A binder for this site on the LytTr DNA-binding domain protein has to fit a surface built from both strands and helix, where hydrophobic side chains lie among lysines, arginines and serines. The chemical problem is to cover the greasy parts without stripping water from polar groups and leaving them unpartnered.

The target sequence is: MKLFMNKNEKYEEPEVHMFFHKQTKEVEQVEKFVRSLSITIPAKYEDEIYKLYPTDIYYIETIDRRTYLYTASRVYESSENLLSLEKLLEAAGFIRVRKNCIINKYKLRSMMISKNSHIEAVLGNDEHIVVTRSYIAGIKEAFAR

The starting design, a helical minibinder of 63 residues, is: DYNDRILLALYIMQVIIAVEDGEGRGDLSDEAWDLIKELVENADSLSDEEKQEYYDAIYDAIQ

Backbone model:
């Protein structure tokens, strides 16, 4: 796939134009990712409702039946369950790493093998997220080419 | 590259899990070790220290 960049001040918002012969898997993946950038997630903080973009979120976790959205600065609460958020954010690069946790793969800095056969996802904000063994295959597919 | 480092960790962990799930605790097969060594040594971005950390983690995991 070729990329052409055209910087011009006339664009108030960025535009993506796709030119393609066939609807390949590659074209579909790019289309889904671009559409995912306009998704907003309602998020509660201190009794106020905010709208988050997928790129604001490092990971999402359910604790005691409440769903939390972790960003660089704050932890918000969502009224959506984790399964719904996983489906909504799949094209934005969110992947399941534990029963109760999904991470934004674009915030992932590295994976570590630690003592006692643990694997941990290390995020760009230095948080360490334990990855459950049964989810490793799905994570591999998200990074495979 | 970045994806290759992520995949390396995940492939290694899958080998460790296979050993733990009853293929016998202790040494990995010669073929499994050869695959792991090939993956680690072909990771151009790893320093010698980082490579040793992977080998140490594998050794600790199979104890």
């Amino acid at each position: 796939m070729k990329l052409f960049m055209n910087k011009n001040e006339k664009y108030e918002e960025p535009e993506v134009h796709m030119f393609f012969h066939k609807q390949t898997k590659e074209v579909e993946q790019v289309e889904k990712f671009v559409r995912s950038l306009s998704i907003t997630i309602p998020a509660k903080y201190e009794d106020e409702i905010y709208k988050l973009y997928p790129t604001d979120i490092y990971y999402i976790e359910t604790i005691d039946r409440r769903t939390y959205l972790y960003t660089a600065s704050r932890v918000y609460e969502s009224s959506e369950n984790l399964l719904s958020l996983e489906k909504l954010l799949e094209a934005a690069g969110f992947i399941r790493v534990r029963k109760n946790c999904i991470i934004n793969k674009y915030k992932l800095r590295s994976m570590m093998i630690s003592k006692n056969s643990h694997i941990e996802a290390v995020l760009g904000n230095d948080e360490h997220i334990v990855v459950t063994r049964s989810y490793i295959a799905g994570i591999k597919e998200a990074f495979a080419r | 590259d970045y994806n290759d480092r992520i995949l390396l960790a995940l492939y290694i962990m899958q080998v460790i899990i296979a050993v733990e799930d009853g293929e016998g605790r202790g040494d990995l097969s010669d073929e499994a070790w050869d695959l792991i060594k090939e993956l680690v040594e072909n990771a151009d971005s790893l320093s010698d220290e980082e490579k040793q950390e992977y080998y140490d983690a594998i050794y600790d995991a199979i104890q």

All structures and binding outcomes here are computer predictions, not measurements. Each design is made from the baseline, the best sequence so far. Initially that is the starting design, which cannot be placed on the target with confidence.

With N3W, in the binder's first helix, predicted binding stays about the same. The indole offers far more nonpolar surface than the asparagine amide, but the placement remains uncertain and Asn3 stays.

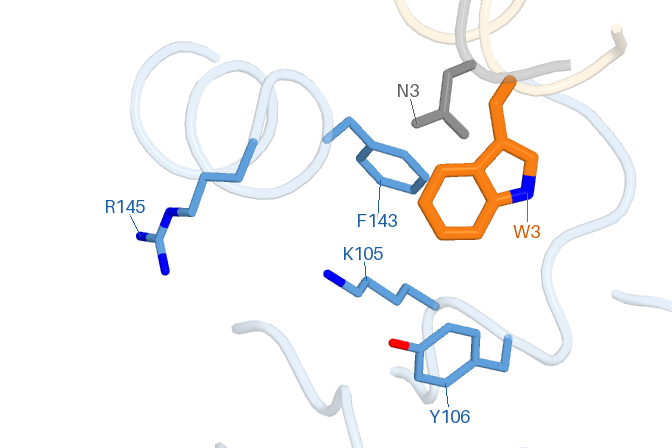
N3W is shown with the old side chain in gray, the new one in orange, and target residues Lys105, Tyr106, Phe143 and Arg145 in blue. These views use one predicted model apiece and draw its polar contacts as dashes; only those that persist from model to model count as bonds in the text.

I12F is expected to make a weaker binder. An aromatic ring replaces a branched aliphatic side chain in the first helix, but with no reliable pose for either version, the loss cannot be traced to a contact.

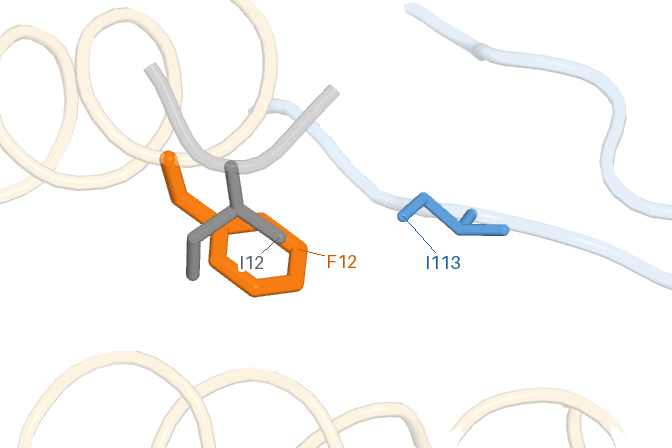
I12F is shown beside target Ile113.

A9L, in the same helix, leaves expected binding essentially unchanged. The extra hydrophobic bulk does not settle the binder onto the target, and the baseline keeps its alanine.

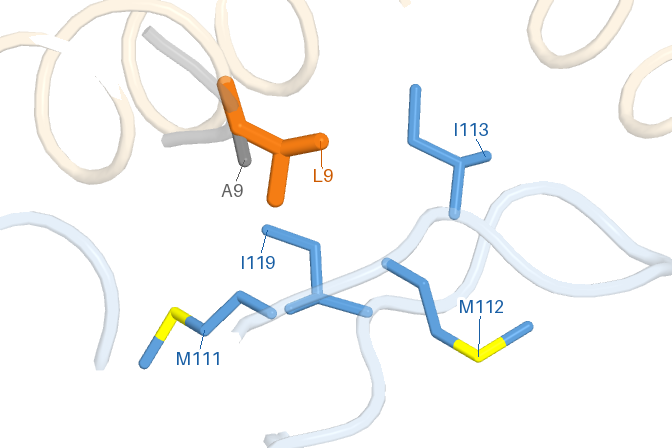
A9L is shown with target Met111, Met112, Ile113 and Ile119.

The I16Y design is predicted to bind more weakly. It puts a larger, partly polar ring on the first helix, and the docking is again too doubtful to say why that hurts.

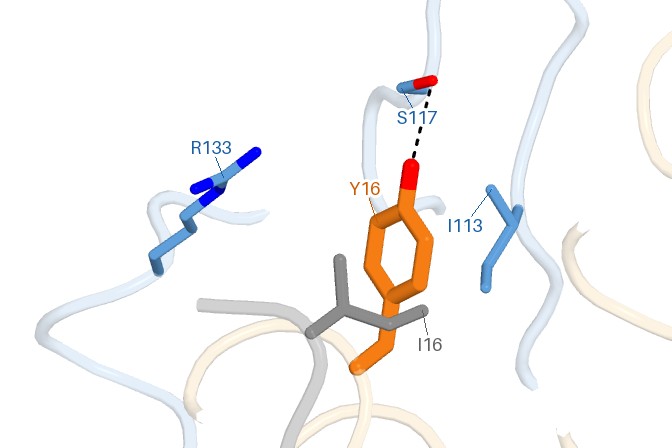
I16Y is shown with target Ile113, Ser117 and Arg133.

In the third helix, A57P is expected to weaken binding. Proline lacks the backbone NH that a helix uses for hydrogen bonding, so it may disturb the fold, though there is no dependable complex to check.

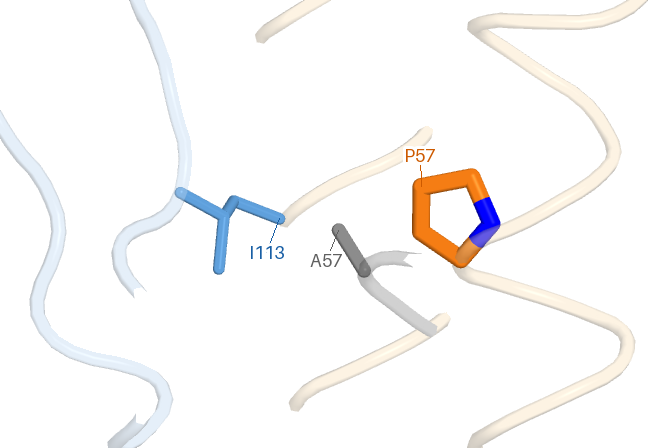
A57P is shown with target Ile113.

A57L also gives a weaker predicted binder, still without a clear placement. Leucine is comfortable in helices, so helix breaking cannot account for both results; the position may simply prefer a small residue.

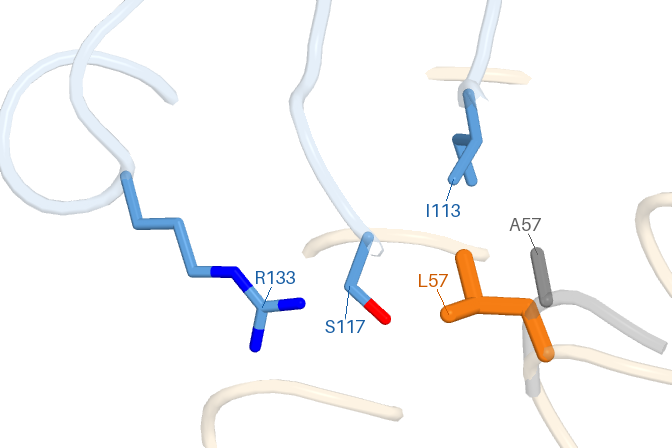
A57L is shown with target Ile113, Ser117 and Arg133, the old binder laid onto the new pose.

Together, Y2L and I16T are expected to produce a weaker binder. The first helix loses an aromatic ring at one position and hydrophobic surface at the other. The pose is unresolved, and neither substitution can be blamed alone.

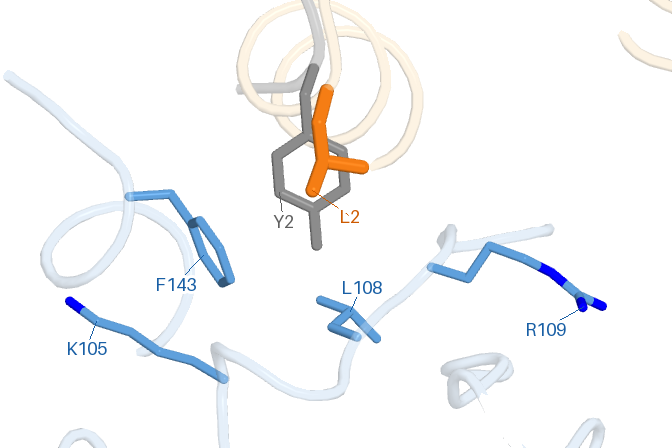
Y2L is shown with target Lys105, Leu108, Arg109 and Phe143.

D60L makes no appreciable difference to predicted binding. Trading a carboxylate for a hydrocarbon in the third helix leaves the docking uncertain, and the starting sequence remains the baseline.

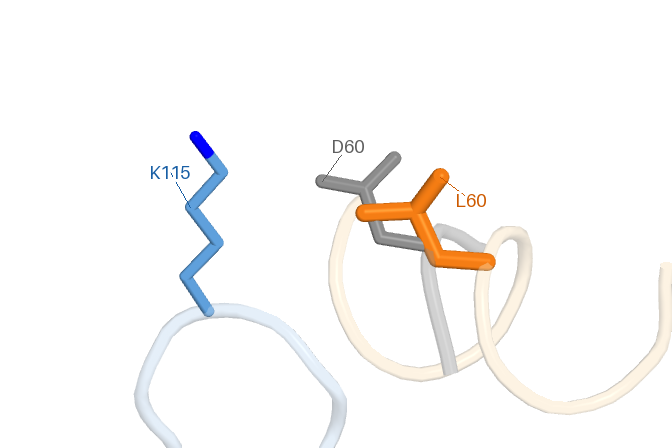
D60L is shown with target Lys115.

A weaker binder is expected from I6E. It puts a charge in place of a hydrophobic side chain on the first helix, which would be costly if buried, but neither pose is firm enough to show that.

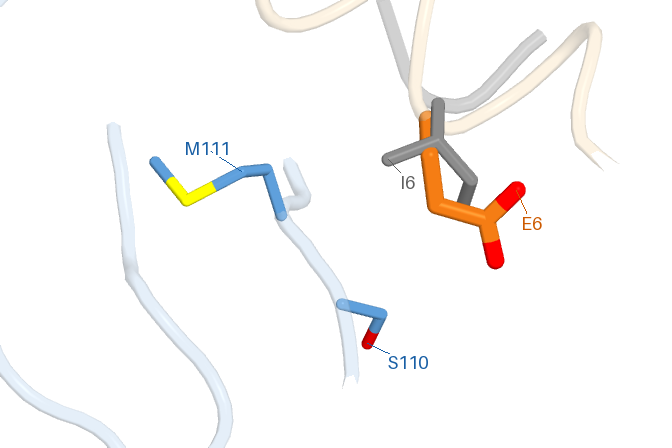
I6E is shown with target Ser110 and Met111, the old binder superposed on the new pose.

Y2F is expected to give a stronger binder, and it becomes the baseline. The complex now has a well-defined pose, with binder Phe2 resting against target Leu108 and Arg109. Only a hydroxyl has gone, so a plausible reading is that a plain ring better suits the leucine and the aliphatic stretch of the arginine. Further along the first helix, binder Ile6 and Leu10 also meet hydrophobic target residues.

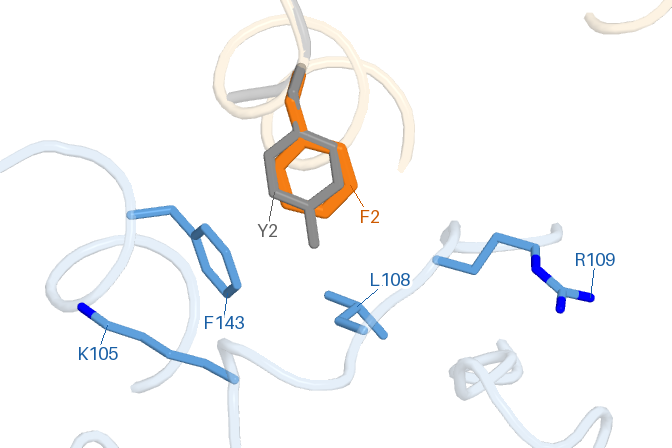
Y2F is shown with target Lys105, Leu108, Arg109 and Phe143.

On this baseline, I36Y is predicted to weaken binding. Binder Ile36, in the second helix, has no persistent contact with the target, yet tyrosine there makes the placement uncertain. The effect may be indirect, perhaps through the packing of the binder's own helices.

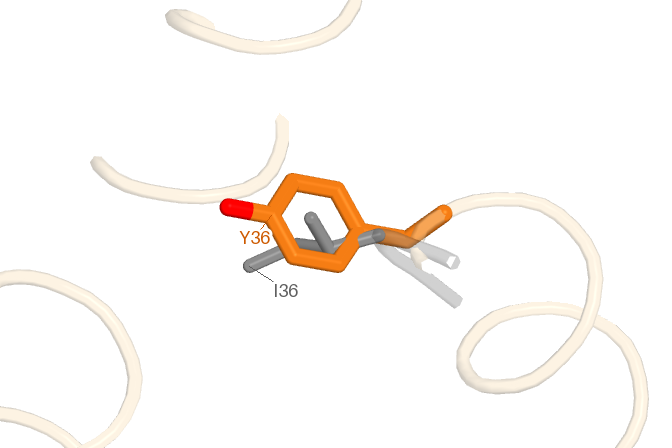
I36Y is shown with no target residue near enough to draw.

N3W, now alongside Phe2, is expected to bind about as well as the baseline and is not kept. Binder Asn3 hydrogen-bonds to the backbone of target Phe143, whereas Trp3 lies against target Lys105, Tyr106 and Phe143. Elsewhere the binder gains packing on target Met111 and Met112 and gives up some on Leu108, Ile136 and Lys140. The exchanges appear to cancel.

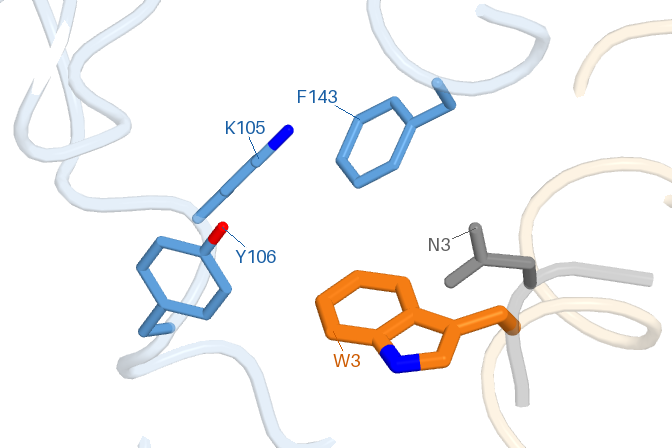
N3W is shown with target Lys105, Tyr106 and Phe143.

The design with L10A and I58Q is expected to be a far weaker binder. Binder Leu10 nestles among target Ile119, Ile136, Ile139 and Lys140, while Ile58, in the binder's third helix, only grazes target Ile113. After the substitutions there is no trustworthy pose. Lost leucine packing is the likelier cause, but the glutamine could contribute too.

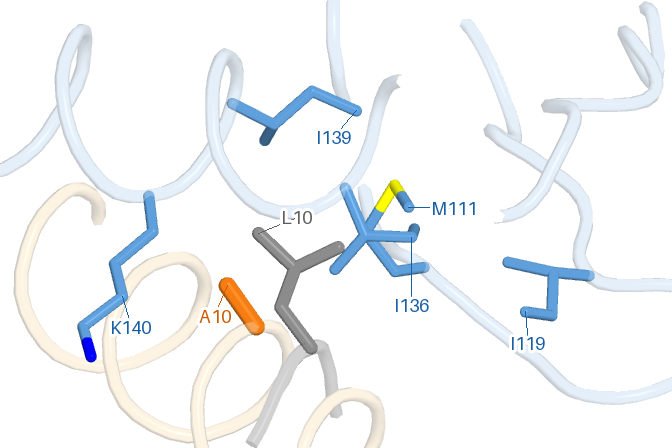
L10A is shown with target Met111, Ile119, Ile136, Ile139 and Lys140.

Pairing Q14M with E20R lowers predicted binding. In the baseline, binder Gln14 lies against target Ile136 and Lys140 and hydrogen-bonds to the lysine, while binder Glu20 hydrogen-bonds to target Ser117. Methionine is a poor hydrogen-bond partner, and arginine brings positive charge to an already basic site. Either could explain why the pose becomes unreliable.

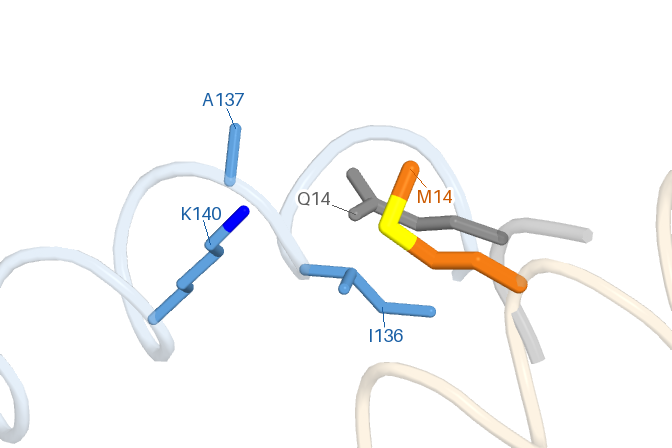
Q14M is shown with target Ile136, Ala137 and Lys140.

I6R is expected to yield a much weaker binder. Binder Ile6 fits against target Leu108, Ser110, Met111 and Phe143, and with arginine the defined placement is lost. Since glutamate was also unfavorable here, this largely nonpolar patch probably tolerates neither sign of charge.

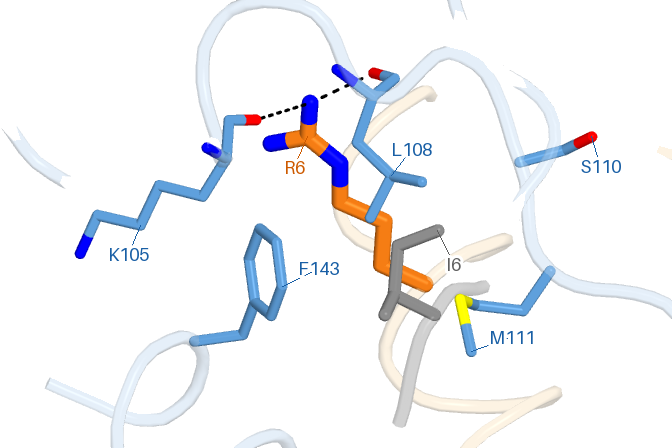
I6R is shown with target Lys105, Leu108, Ser110, Met111 and Phe143.

R5K is expected to yield a much stronger binder and joins Y2F in the baseline. Neither arginine nor lysine at this first-helix position keeps a contact with the target. Elsewhere, binder Leu10 exchanges target Ile119 for Met111, binder Ile16 reaches target Ile113, and binder Ala43 meets target Ser114. This suggests a small reseating of the binder, but the contacts do not explain how so conservative a substitution has so large an effect.

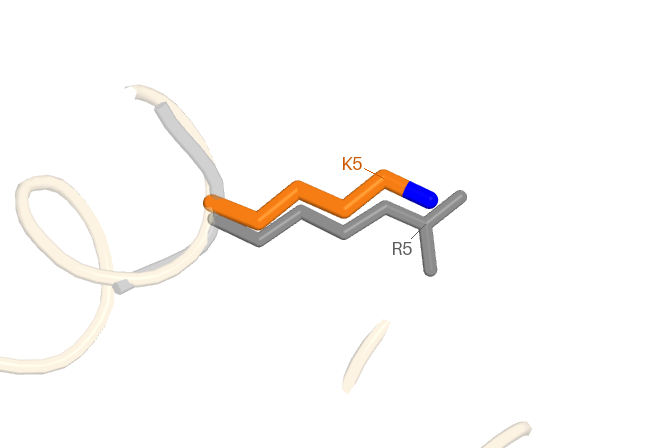
R5K is shown with no target residue within drawing range.

Q14E with I17Y gives a stronger predicted binder, and both are carried forward. Binder Glu14 retains the glutamine's packing on target Ile136 and Lys140, and the hydrogen bond to the lysine becomes a salt bridge. Where binder Ile17 leaned only on target Arg133, Tyr17 also covers Ile136 and hydrogen-bonds to the backbone of target Ser117. Binder Ile16 loses its contact with target Ile113. Both the charge pairing and the longer reach of tyrosine look helpful, but their shares cannot be separated.

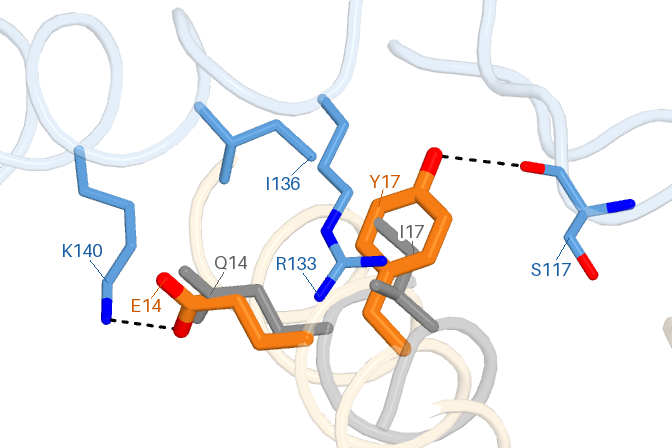
Q14E and I17Y are shown with target Ser117, Arg133, Ile136 and Lys140.

With L7N, expected binding falls sharply. Binder Leu7 lies against target Lys140 and Phe143, and the asparagine version cannot be placed reliably. A short polar amide is presumably a poor match for the ring and the lysine's methylenes, and it is also less favorable in a helix.

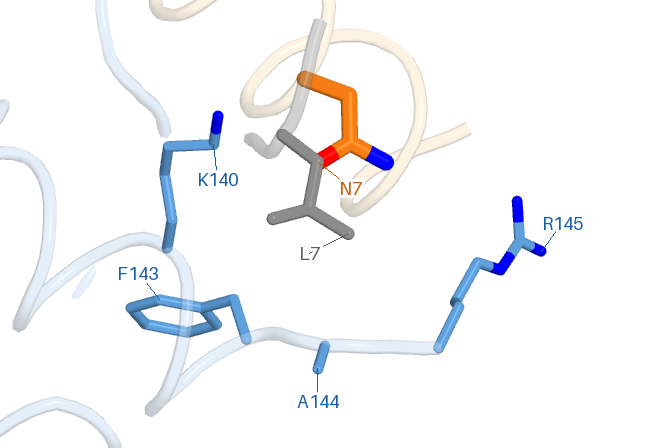
L7N is shown with target Lys140, Phe143, Ala144 and Arg145.

L10W is predicted to make a far weaker binder. Like the leucine, binder Trp10 touches target Ile136, Ile139 and Lys140. It adds a hydrogen bond to the backbone of Ile136, and binder Phe2 gains target Phe143. However, position 10 no longer meets target Met111, and binder Glu14 loses both its packing and its salt bridge with target Lys140. The indole seems too bulky to fit without disrupting more valuable interactions.

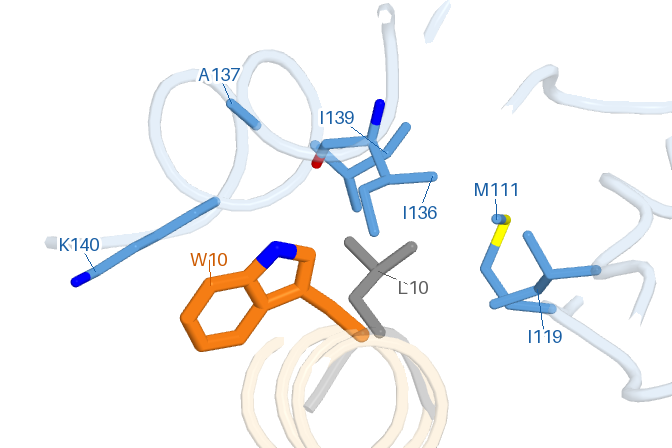
L10W is shown with target Met111, Ile119, Ile136, Ala137, Ile139 and Lys140.

The best design overall carries Y2F, R5K, Q14E and I17Y. It has a confidently modelled interface and is expected to be a far stronger binder than the start.

Its sequence is: DFNDKILLALYIMEVIYAVEDGEGRGDLSDEAWDLIKELVENADSLSDEEKQEYYDAIYDAIQ

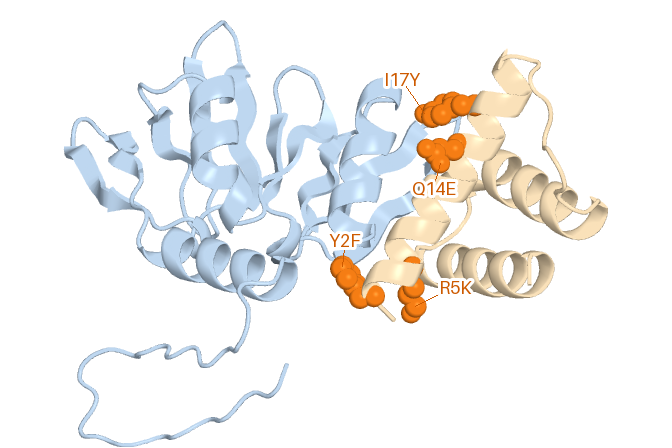
The whole final complex is shown with the target in pale blue, the binder in pale orange, and the side chains from Y2F, R5K, Q14E and I17Y as orange spheres.

The predictions favor a binder that lays the hydrophobic face of one helix across the target's strands and helix. Binder Phe2 supplies a plain aromatic ring for target Leu108 and Arg109. Binder Ile6, Leu7 and Leu10 supply medium-sized aliphatic side chains for the patch around target Met111, Ile136, Ile139 and Phe143, and binder Ala9, Ile12 and Met13 extend that face along the strands.

Beside this core, the favored side chains combine packing with polar bonds: binder Glu14 pairs with target Lys140, and binder Tyr17 reaches the backbone of target Ser117, although the two were only tested together. The final model also has binder Asp21 paired with target Arg133, and binder Lys51 and Tyr55 hydrogen-bonded to the target's strand backbone, none of them probed by substitution. Lysine is preferred to arginine at binder position 5, for reasons that remain unclear.

The same predictions argue against charge at binder position 6, a small polar residue at 7 and a bulky ring at 10, and probably against shrinking Leu10. They also counsel care at positions such as 36, where a substitution can weaken modelled binding even though the original side chain makes no lasting contact with the target.